The target is a sigma factor-like helix-turn-helix DNA-binding protein from Bacillota.

Target sequence: MEETVQIGLLYEVYGFMLTETQRALCEAYYYDDLSLSEIAEWRKISKQAVSIQLSRAVEKMNLFESHLGLLETEQCAKETLPLLAHAVESLPEEEALPARRALKRLSASLSRTRDVKDTHLPHTPERER

Starting nanobody, numbered sequentially along the chain: EVQVVESGGGLVQPGGSLRLSCAASGFSFSNRISSMGWYRQAPGNQHERVAHIFSGGYPYYPDSVKGRFTISRDNAKNTGYLQMNSLKSEDTAVYYCAARLWRLKRQAYWGQGTQVTVSS

Computed backbone of the complex, before any changes:
């Protein structure tokens, strides 16, 4: 499950760089929760072929992350920006205004780099339901 | 709050038809349904998928309903539909809709279910 959540996060960042076929398979499996068997039936290929194509898509996204680190940067920002925003509230207003403006700009910049800031919490590993 | 609400269930005779609706609401104007699935559960059985429509508009059906059920969606209304024809007694179940939104694709929103009963 943690691996499935991680792959979903990679897809939010790097999915646009995949082929249309790779995107369709990733969305079917990681977002729409179709089983390997259901995808195989849909695509008219073997379960093994589906599994191999999904693995290749994941390997490609991991390669992008190893070079670009965009997911790691986004996660760091999610952890640190609230702390900075809180600290800014302790500043005198003259100092706080430019700091709030800077944080707003940084937050907006990070939001524009993704298709969606998906907040889904897939706590249920029930893909073979 | 994002909500998904099913409707259109009811009692029907074998061979009859029903059209289920799945309305999604409570999200910003810039968002819309990305994909949708229909599931059913009869007493004593596990949930099963009976239809899915992917973000590209392609449908999927398991063999048990293929040719009898049709999934569709109306993006302008943020509503999906399941047309069920040639209904059989084994189609009796509670039907659930699950929708994913364009800007929150990882999160599925489930309705409370609508009862479909096929009996003489």
């Amino acid at each position: 499950m943690e691996e499935t959540v991680q792959i979903g996060l990679l897809y939010e960042v790097y999915g646009f760089m995949l082929t249309e076929t790779q995107r369709a398979l990733c969305e079917a499996y990681y977002y729409d929760d179709l089983s390997l068997s259901e995808i195989a039936e849909w695509r008219k290929i073997s379960k093994q072929a589906v599994s191999i194509q999904l693995s290749r898509a994941v390997e490609k996204m991991n390669l992008f992350e190893s070079h670009l680190g965009l997911l790691e940067t986004e996660q760091c920002a999610k952890e640190t920006l609230p702390l900075l925003a809180h600290a800014v509230e302790s500043l005198p207003e003259e100092e706080a205004l430019p700091a709030r403006r800077a944080l707003k700009r940084l937050s907006a910049s990070l939001s524009r780099t993704r298709d969606v800031k998906d907040t889904h919490l897939p706590h249920t590993p029930e893909r073979e339901r | 709050e994002v909500q998904v609400v099913e409707s259109g269930g009811g009692l029907v005779q074998p061979g009859g038809s029903l059209r289920l609706s799945c309305a999604a609401s409570g999200f910003s104007f810039s968002n819309r349904i990305s994909s949708m699935g229909w599931y059913r559960q009869a007493p004593g059985n596990q949930h099963e998928r009976v239809a899915h429509i992917f973000s590209g508009g392609y449908p999927y059906y398991p063999d048990s309903v293929k040719g009898r059920f049709t999934i569709s969606r109306d993006n302008a209304k943020n509503t999906g539909y399941l047309q069920m024809n040639s209904l059989k007694s084994e189609d009796t179940a509670v039907y659930y809709c699950a929708a994913r939104l364009w800007r929150l694709k990882r999160q599925a929103y489930w309705g409370q279910g609508t009862q479909v009963t096929v009996s003489s």

All structures and outcomes here are computed rather than measured, and real binding may differ.

Q: In the binder's CDR3, Arg100 forms a salt bridge with target Asp32 and a hydrogen bond to the Tyr31 backbone. Is Arg100Ser tolerated without loss of affinity?

A: No, predicted affinity falls, and the starting design remains the reference, the best so far. No reliable pose emerges, but serine probably lacks the reach and charge to pair with Asp32.

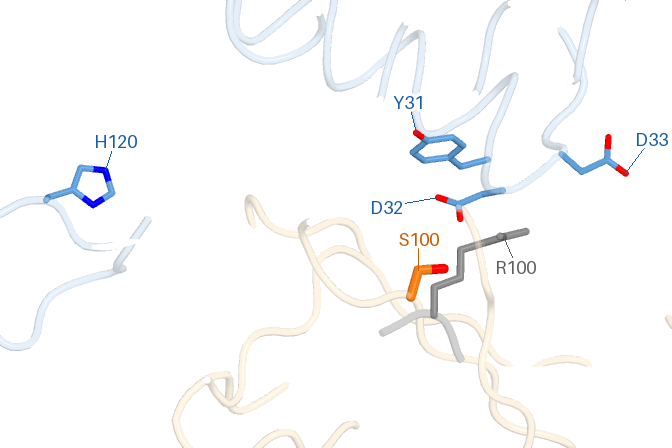
Arg100Ser beside target Tyr31 and Asp32, with the old side chain gray, the new one orange and target residues blue. Here and below, any dashes link polar atoms that lie close in one sampled model; some don't hold up in repeat predictions, and the text doesn't count them.

Q: Binder Ser35 hydrogen-bonds to target Asp32, while Arg103 and Leu104 graze target residues 115–117. What is the binding consequence of Ser35Phe/Arg103Leu/Leu104Trp?

A: Predicted binding is reduced, and the pose is uncertain. Losing the serine hydroxyl may contribute, though the changes cannot be separated.

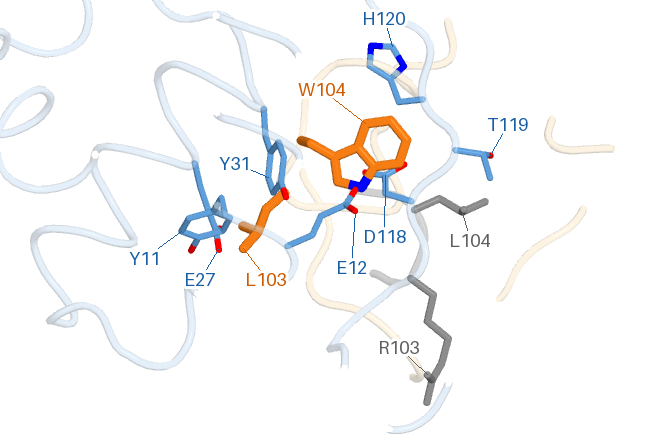
Arg103Leu/Leu104Trp laid onto the reference pose, near target Tyr11, Glu12 and Asp118.

Q: Binder Tyr60 lies against target Glu38, Glu41 and Trp42, Arg100 pairs with target Asp32, and Gln107 brushes target Thr119. How does Tyr60Leu/Arg100Val/Gln107Leu bind compared with the reference?

A: It is predicted to bind more weakly, with no dependable placement. Aliphatic side chains plausibly replace neither the aromatic contact nor the salt bridge.

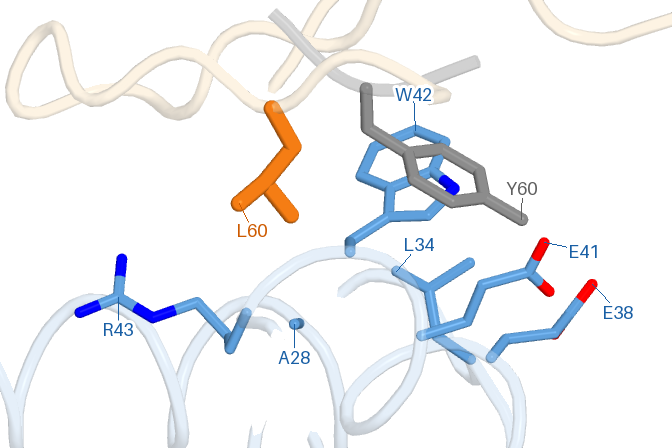
Tyr60Leu near target Glu38, Glu41 and Trp42.

Q: Pro59, in the binder's CDR2, only grazes target Trp42. Does Pro59Thr cost any binding?

A: No, it gains predicted binding and becomes the reference. The pose shifts, yet threonine's contact with Trp42 is just as faint. The contacts do not explain the gain; releasing proline's backbone constraint might.

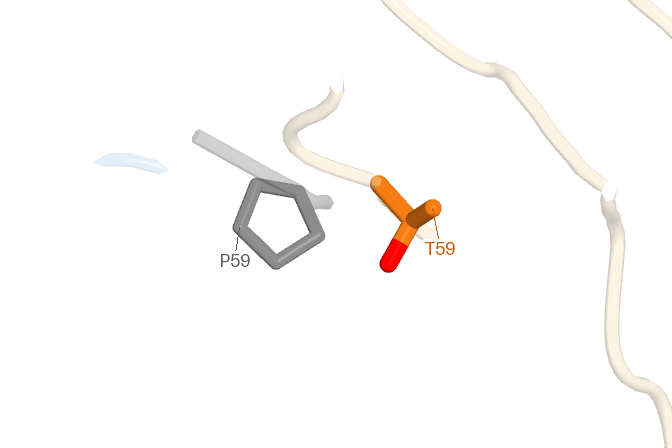
Pro59Thr, with no target residue close enough to draw.

Q: Binder Ser30 rests on target Pro122, while Ser35 and Tyr60 hydrogen-bond to target Asp32 and Glu41, respectively. Would Ser30Thr/Ser35Glu/Tyr60Gln hurt the binder's grip?

A: Yes, modelled binding weakens sharply, leaving no clear pose. Charge repulsion at Asp32 and loss of the aromatic ring are both candidate causes.

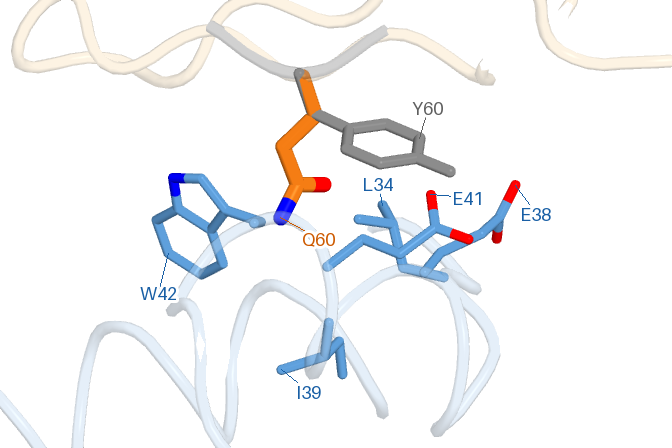
Tyr60Gln laid onto the reference pose, near target Glu38, Glu41 and Trp42.

Q: Is Ser35Glu alone, replacing the binder hydroxyl that bonds to target Asp32, tolerated without loss of affinity?

A: No, predicted affinity drops steeply, so this change suffices for a large loss. The pose is unresolved, but a longer, negative side chain would likely crowd and repel Asp32.

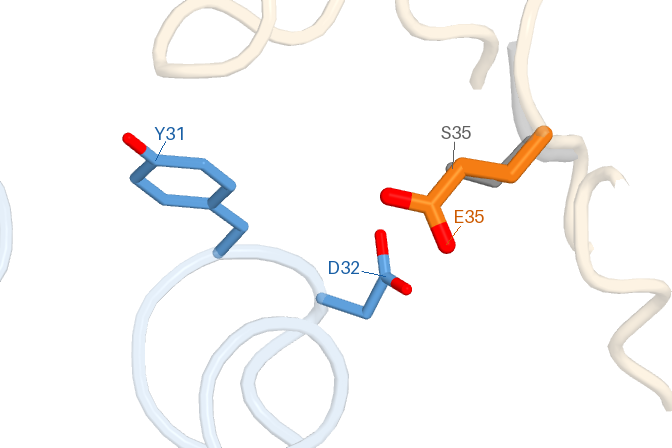
Ser35Glu laid onto the reference pose, beside target Tyr31 and Asp32.

Q: Binder Phe54 nestles against target Ala28, Leu34 and Trp42; Ser30 meets target Pro122, and Arg100 target Tyr31 and Asp32. What does Ser30Arg/Phe54Pro/Arg100Lys do to binding?

A: Predicted binding is greatly reduced, without a trustworthy pose. Proline may leave the hydrophobic patch uncovered, and lysine, though positive, may not reproduce arginine's hydrogen bonds.

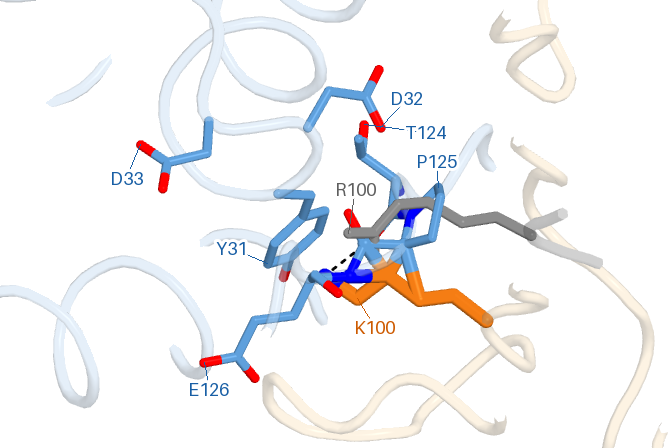
Arg100Lys near target Tyr31, Asp32 and Asp33.

Q: Binder Asn31 skims target Leu121, Ser55 hydrogen-bonds to target Glu27, and Arg106 forms a salt bridge with target Glu12. How does Asn31Thr/Ser55Lys/Arg106Asp compare with the reference?

A: It is predicted to bind about equally and is not carried forward. In a shifted pose, binder Thr31 and Asp106 make no lasting contact, Lys55 takes over the salt bridge to target Glu27 from binder Lys105, and binder Asp63 gains a backbone hydrogen bond with target Glu41. Gains and losses may cancel.

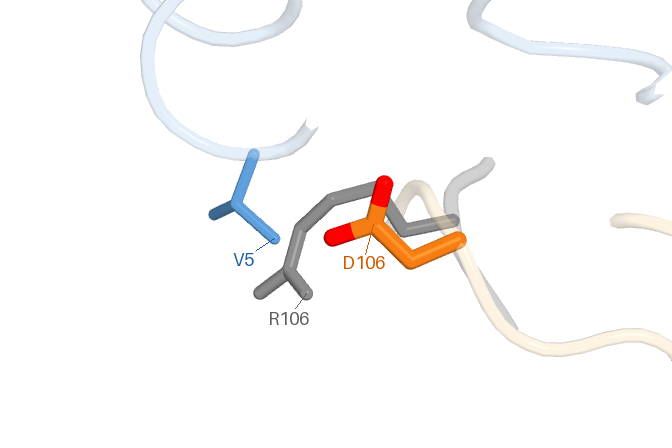
Arg106Asp near target Val5, with the reference laid onto the new pose.

Q: Binder Ser30 touches target Pro122, while Arg100 and Arg106 pair with target Asp32 and Glu12. Does Ser30Gln/Arg100Gly/Arg106Leu cost any binding?

A: Yes, much of the predicted binding is lost, and no pose is convincing. Since the previous variant managed without Arg106, losing Arg100 is the likelier cause.

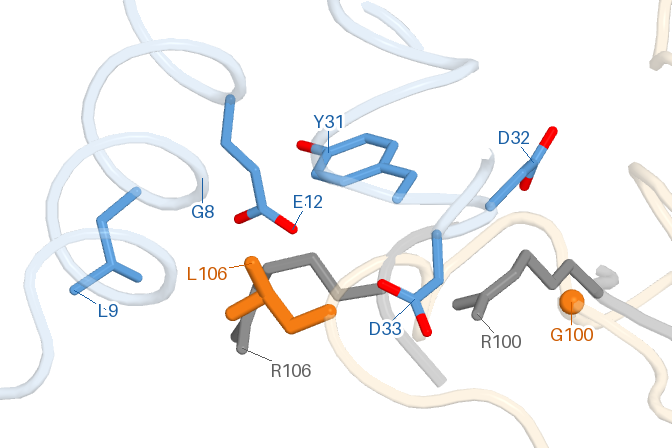
Arg100Gly/Arg106Leu near target Glu12, Tyr31 and Asp32.

Q: Binder Ser35 and Arg100 both hold target Asp32, and Arg106 reaches target Glu12. Would Ser35Gly/Arg100Leu/Arg106Lys hurt the grip?

A: Yes, it is expected to weaken binding severely. The binder sits differently, with Gly35 scarcely reaching target Asp32, Leu100 leaning on it and Lys106 pairing with target Asp33. That new salt bridge apparently cannot make up for the polar partners Asp32 loses.

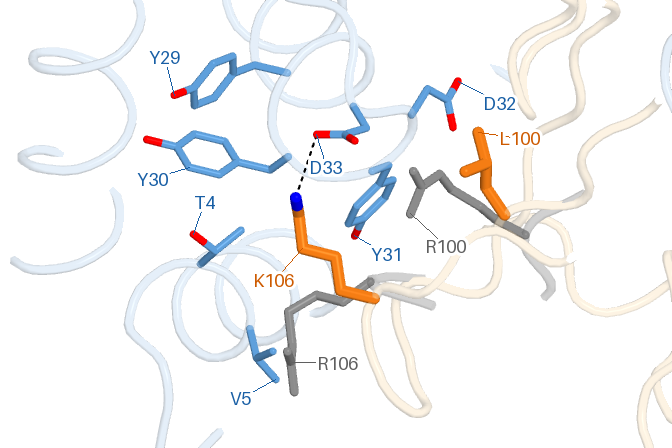
Arg100Leu/Arg106Lys near target Asp32 and Asp33, with the reference laid onto the new pose.

Q: Binder Asn31 brushes target Leu121, Phe54 covers target Ala28, Leu34 and Trp42, and Trp102 rests on target His120 and Leu121. Is Asn31Ser/Phe54Tyr/Trp102Arg tolerated?

A: No, computed affinity falls a long way, and the placement is unclear. Burying tyrosine's hydroxyl or trading tryptophan's broad ring for a charge could be responsible.

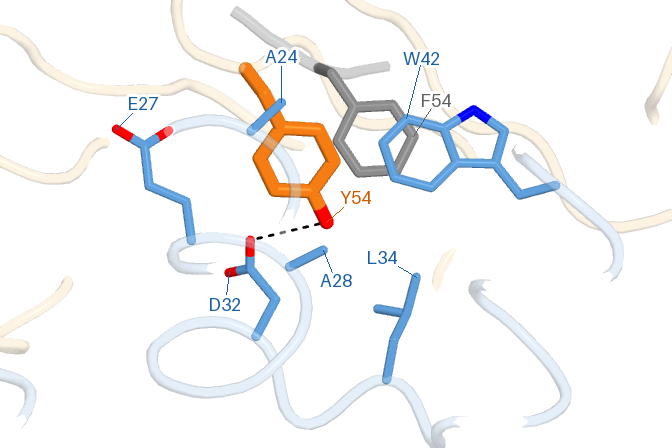
Phe54Tyr among target Ala28, Leu34 and Trp42.

Q: Binder Lys105 pairs with target Glu27 and lies on target Tyr31; Asn31 grazes target Leu121, and Ser35 bonds to target Asp32. What is the binding consequence of Asn31Met/Ser35Arg/Lys105Tyr?

A: Predicted binding is much reduced, with no reliable pose. Arginine complements Asp32 in charge but may be too large for position 35; the other changes could also contribute.

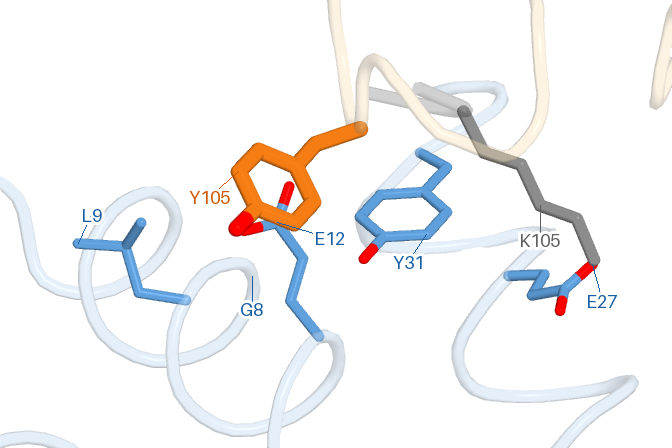
Lys105Tyr laid onto the reference pose, near target Glu27 and Tyr31.

Q: Binder Phe29 has no stable target contact, Tyr61 skims target Glu41, and Arg103 rests against target Leu121. How does Phe29Asn/Tyr61Ile/Arg103Lys bind compared with the reference?

A: It is predicted to bind more tightly and becomes the reference, retaining Thr59. Asn29 and Ile61 make no steady contact, and Lys103 just brushes target Asp118. As the pose shifts, binder Asp63 gains packing and a backbone hydrogen bond with target Glu41. The benefit may be indirect, and no single change can be credited.

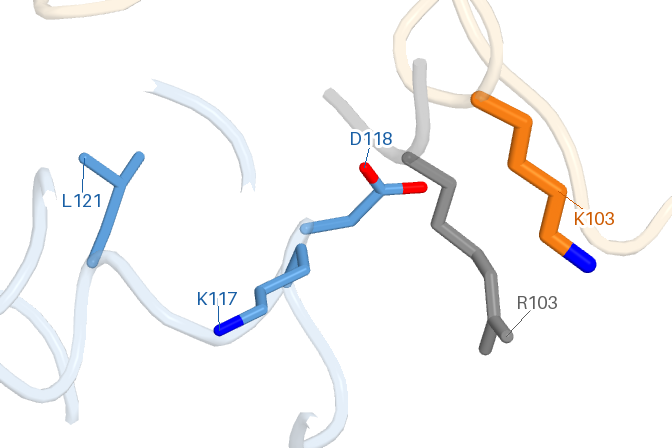
Arg103Lys near target Lys117, Asp118 and Leu121.

Q: Binder Ser34 has no lasting contact, Ser35 bonds to target Asp32, and Lys105 engages target Glu27 and Tyr31. Does Ser34Leu/Ser35Thr/Lys105Gly cost any binding?

A: No, predicted binding improves, making this the reference. Binder Leu34 settles against target Glu27 and Tyr31, while Thr35 keeps the hydrogen bond to Asp32 and also touches Glu27. Gly105 gives up the salt bridge. In the shifted pose, binder Phe54 and Ser55 gain contacts with Glu27, though Tyr60 loses its hydrogen bond to target Glu41. Added packing around a preserved hydroxyl plausibly outweighs the losses.

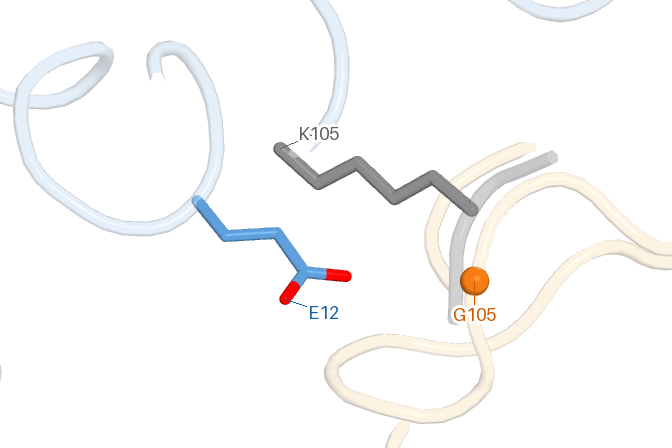
Lys105Gly near target Glu12, with the previous reference laid onto the new pose.

Q: Binder Ser55 hydrogen-bonds to target Glu27, Gly56 grazes target Glu20, and Thr59 has a backbone hydrogen bond with target Trp42. Would Ser55Arg/Gly56Pro/Thr59Ile hurt the grip?

A: Yes, modelled binding weakens. The pose shifts, Ile59 keeps the backbone bond, and Pro56 loses contact. Arg55 forms salt bridges with target Glu20 and Glu27 but approaches target Arg23. Repulsion there, the lost serine bonds or a stiffened loop may offset the new pairings.

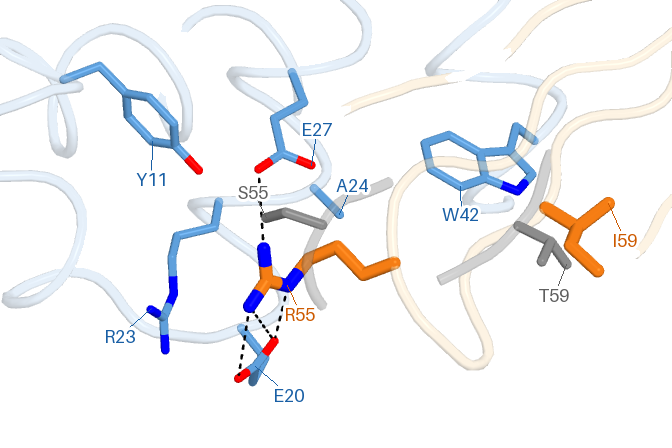
Ser55Arg/Thr59Ile near target Glu20, Arg23, Glu27 and Trp42.

The best design overall carries Phe29Asn/Ser34Leu/Ser35Thr/Pro59Thr/Tyr61Ile/Arg103Lys/Lys105Gly and is predicted to bind far better than the start, with a confidently modelled interface.

Its sequence: EVQVVESGGGLVQPGGSLRLSCAASGFSNSNRILTMGWYRQAPGNQHERVAHIFSGGYTYIPDSVKGRFTISRDNAKNTGYLQMNSLKSEDTAVYYCAARLWKLGRQAYWGQGTQVTVSS

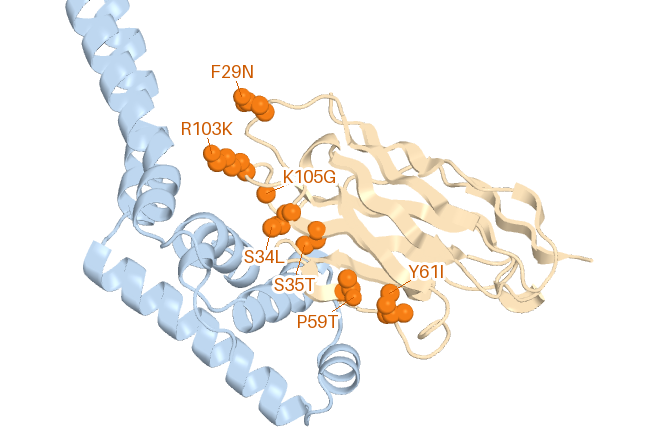
The final complex, with the target pale blue, the binder pale orange and side chains that differ from the start as orange spheres.

The predictions favor a binder that surrounds target Asp32 with polar partners: a small hydroxyl-bearing residue at 35, histidine at 52 and arginine at 100, with framework Arg49 pairing with target Glu38. They also favor keeping binder aromatics Phe54, Tyr58 and Tyr60 around target Trp42, and Ser55 at target Glu27. Support for positions 49, 52 and 58 comes from modelled contacts alone.

Threonine is preferred to proline at binder position 59, and leucine at 34 does well alongside Thr35 and Gly105. The predictions disfavor glutamate at 35 and, on evidence from combined changes, bulky residues there or replacements for Phe54 and Tyr60. Every variant lacking Arg100 fares worse, and new salt bridges elsewhere do not guarantee better predicted binding.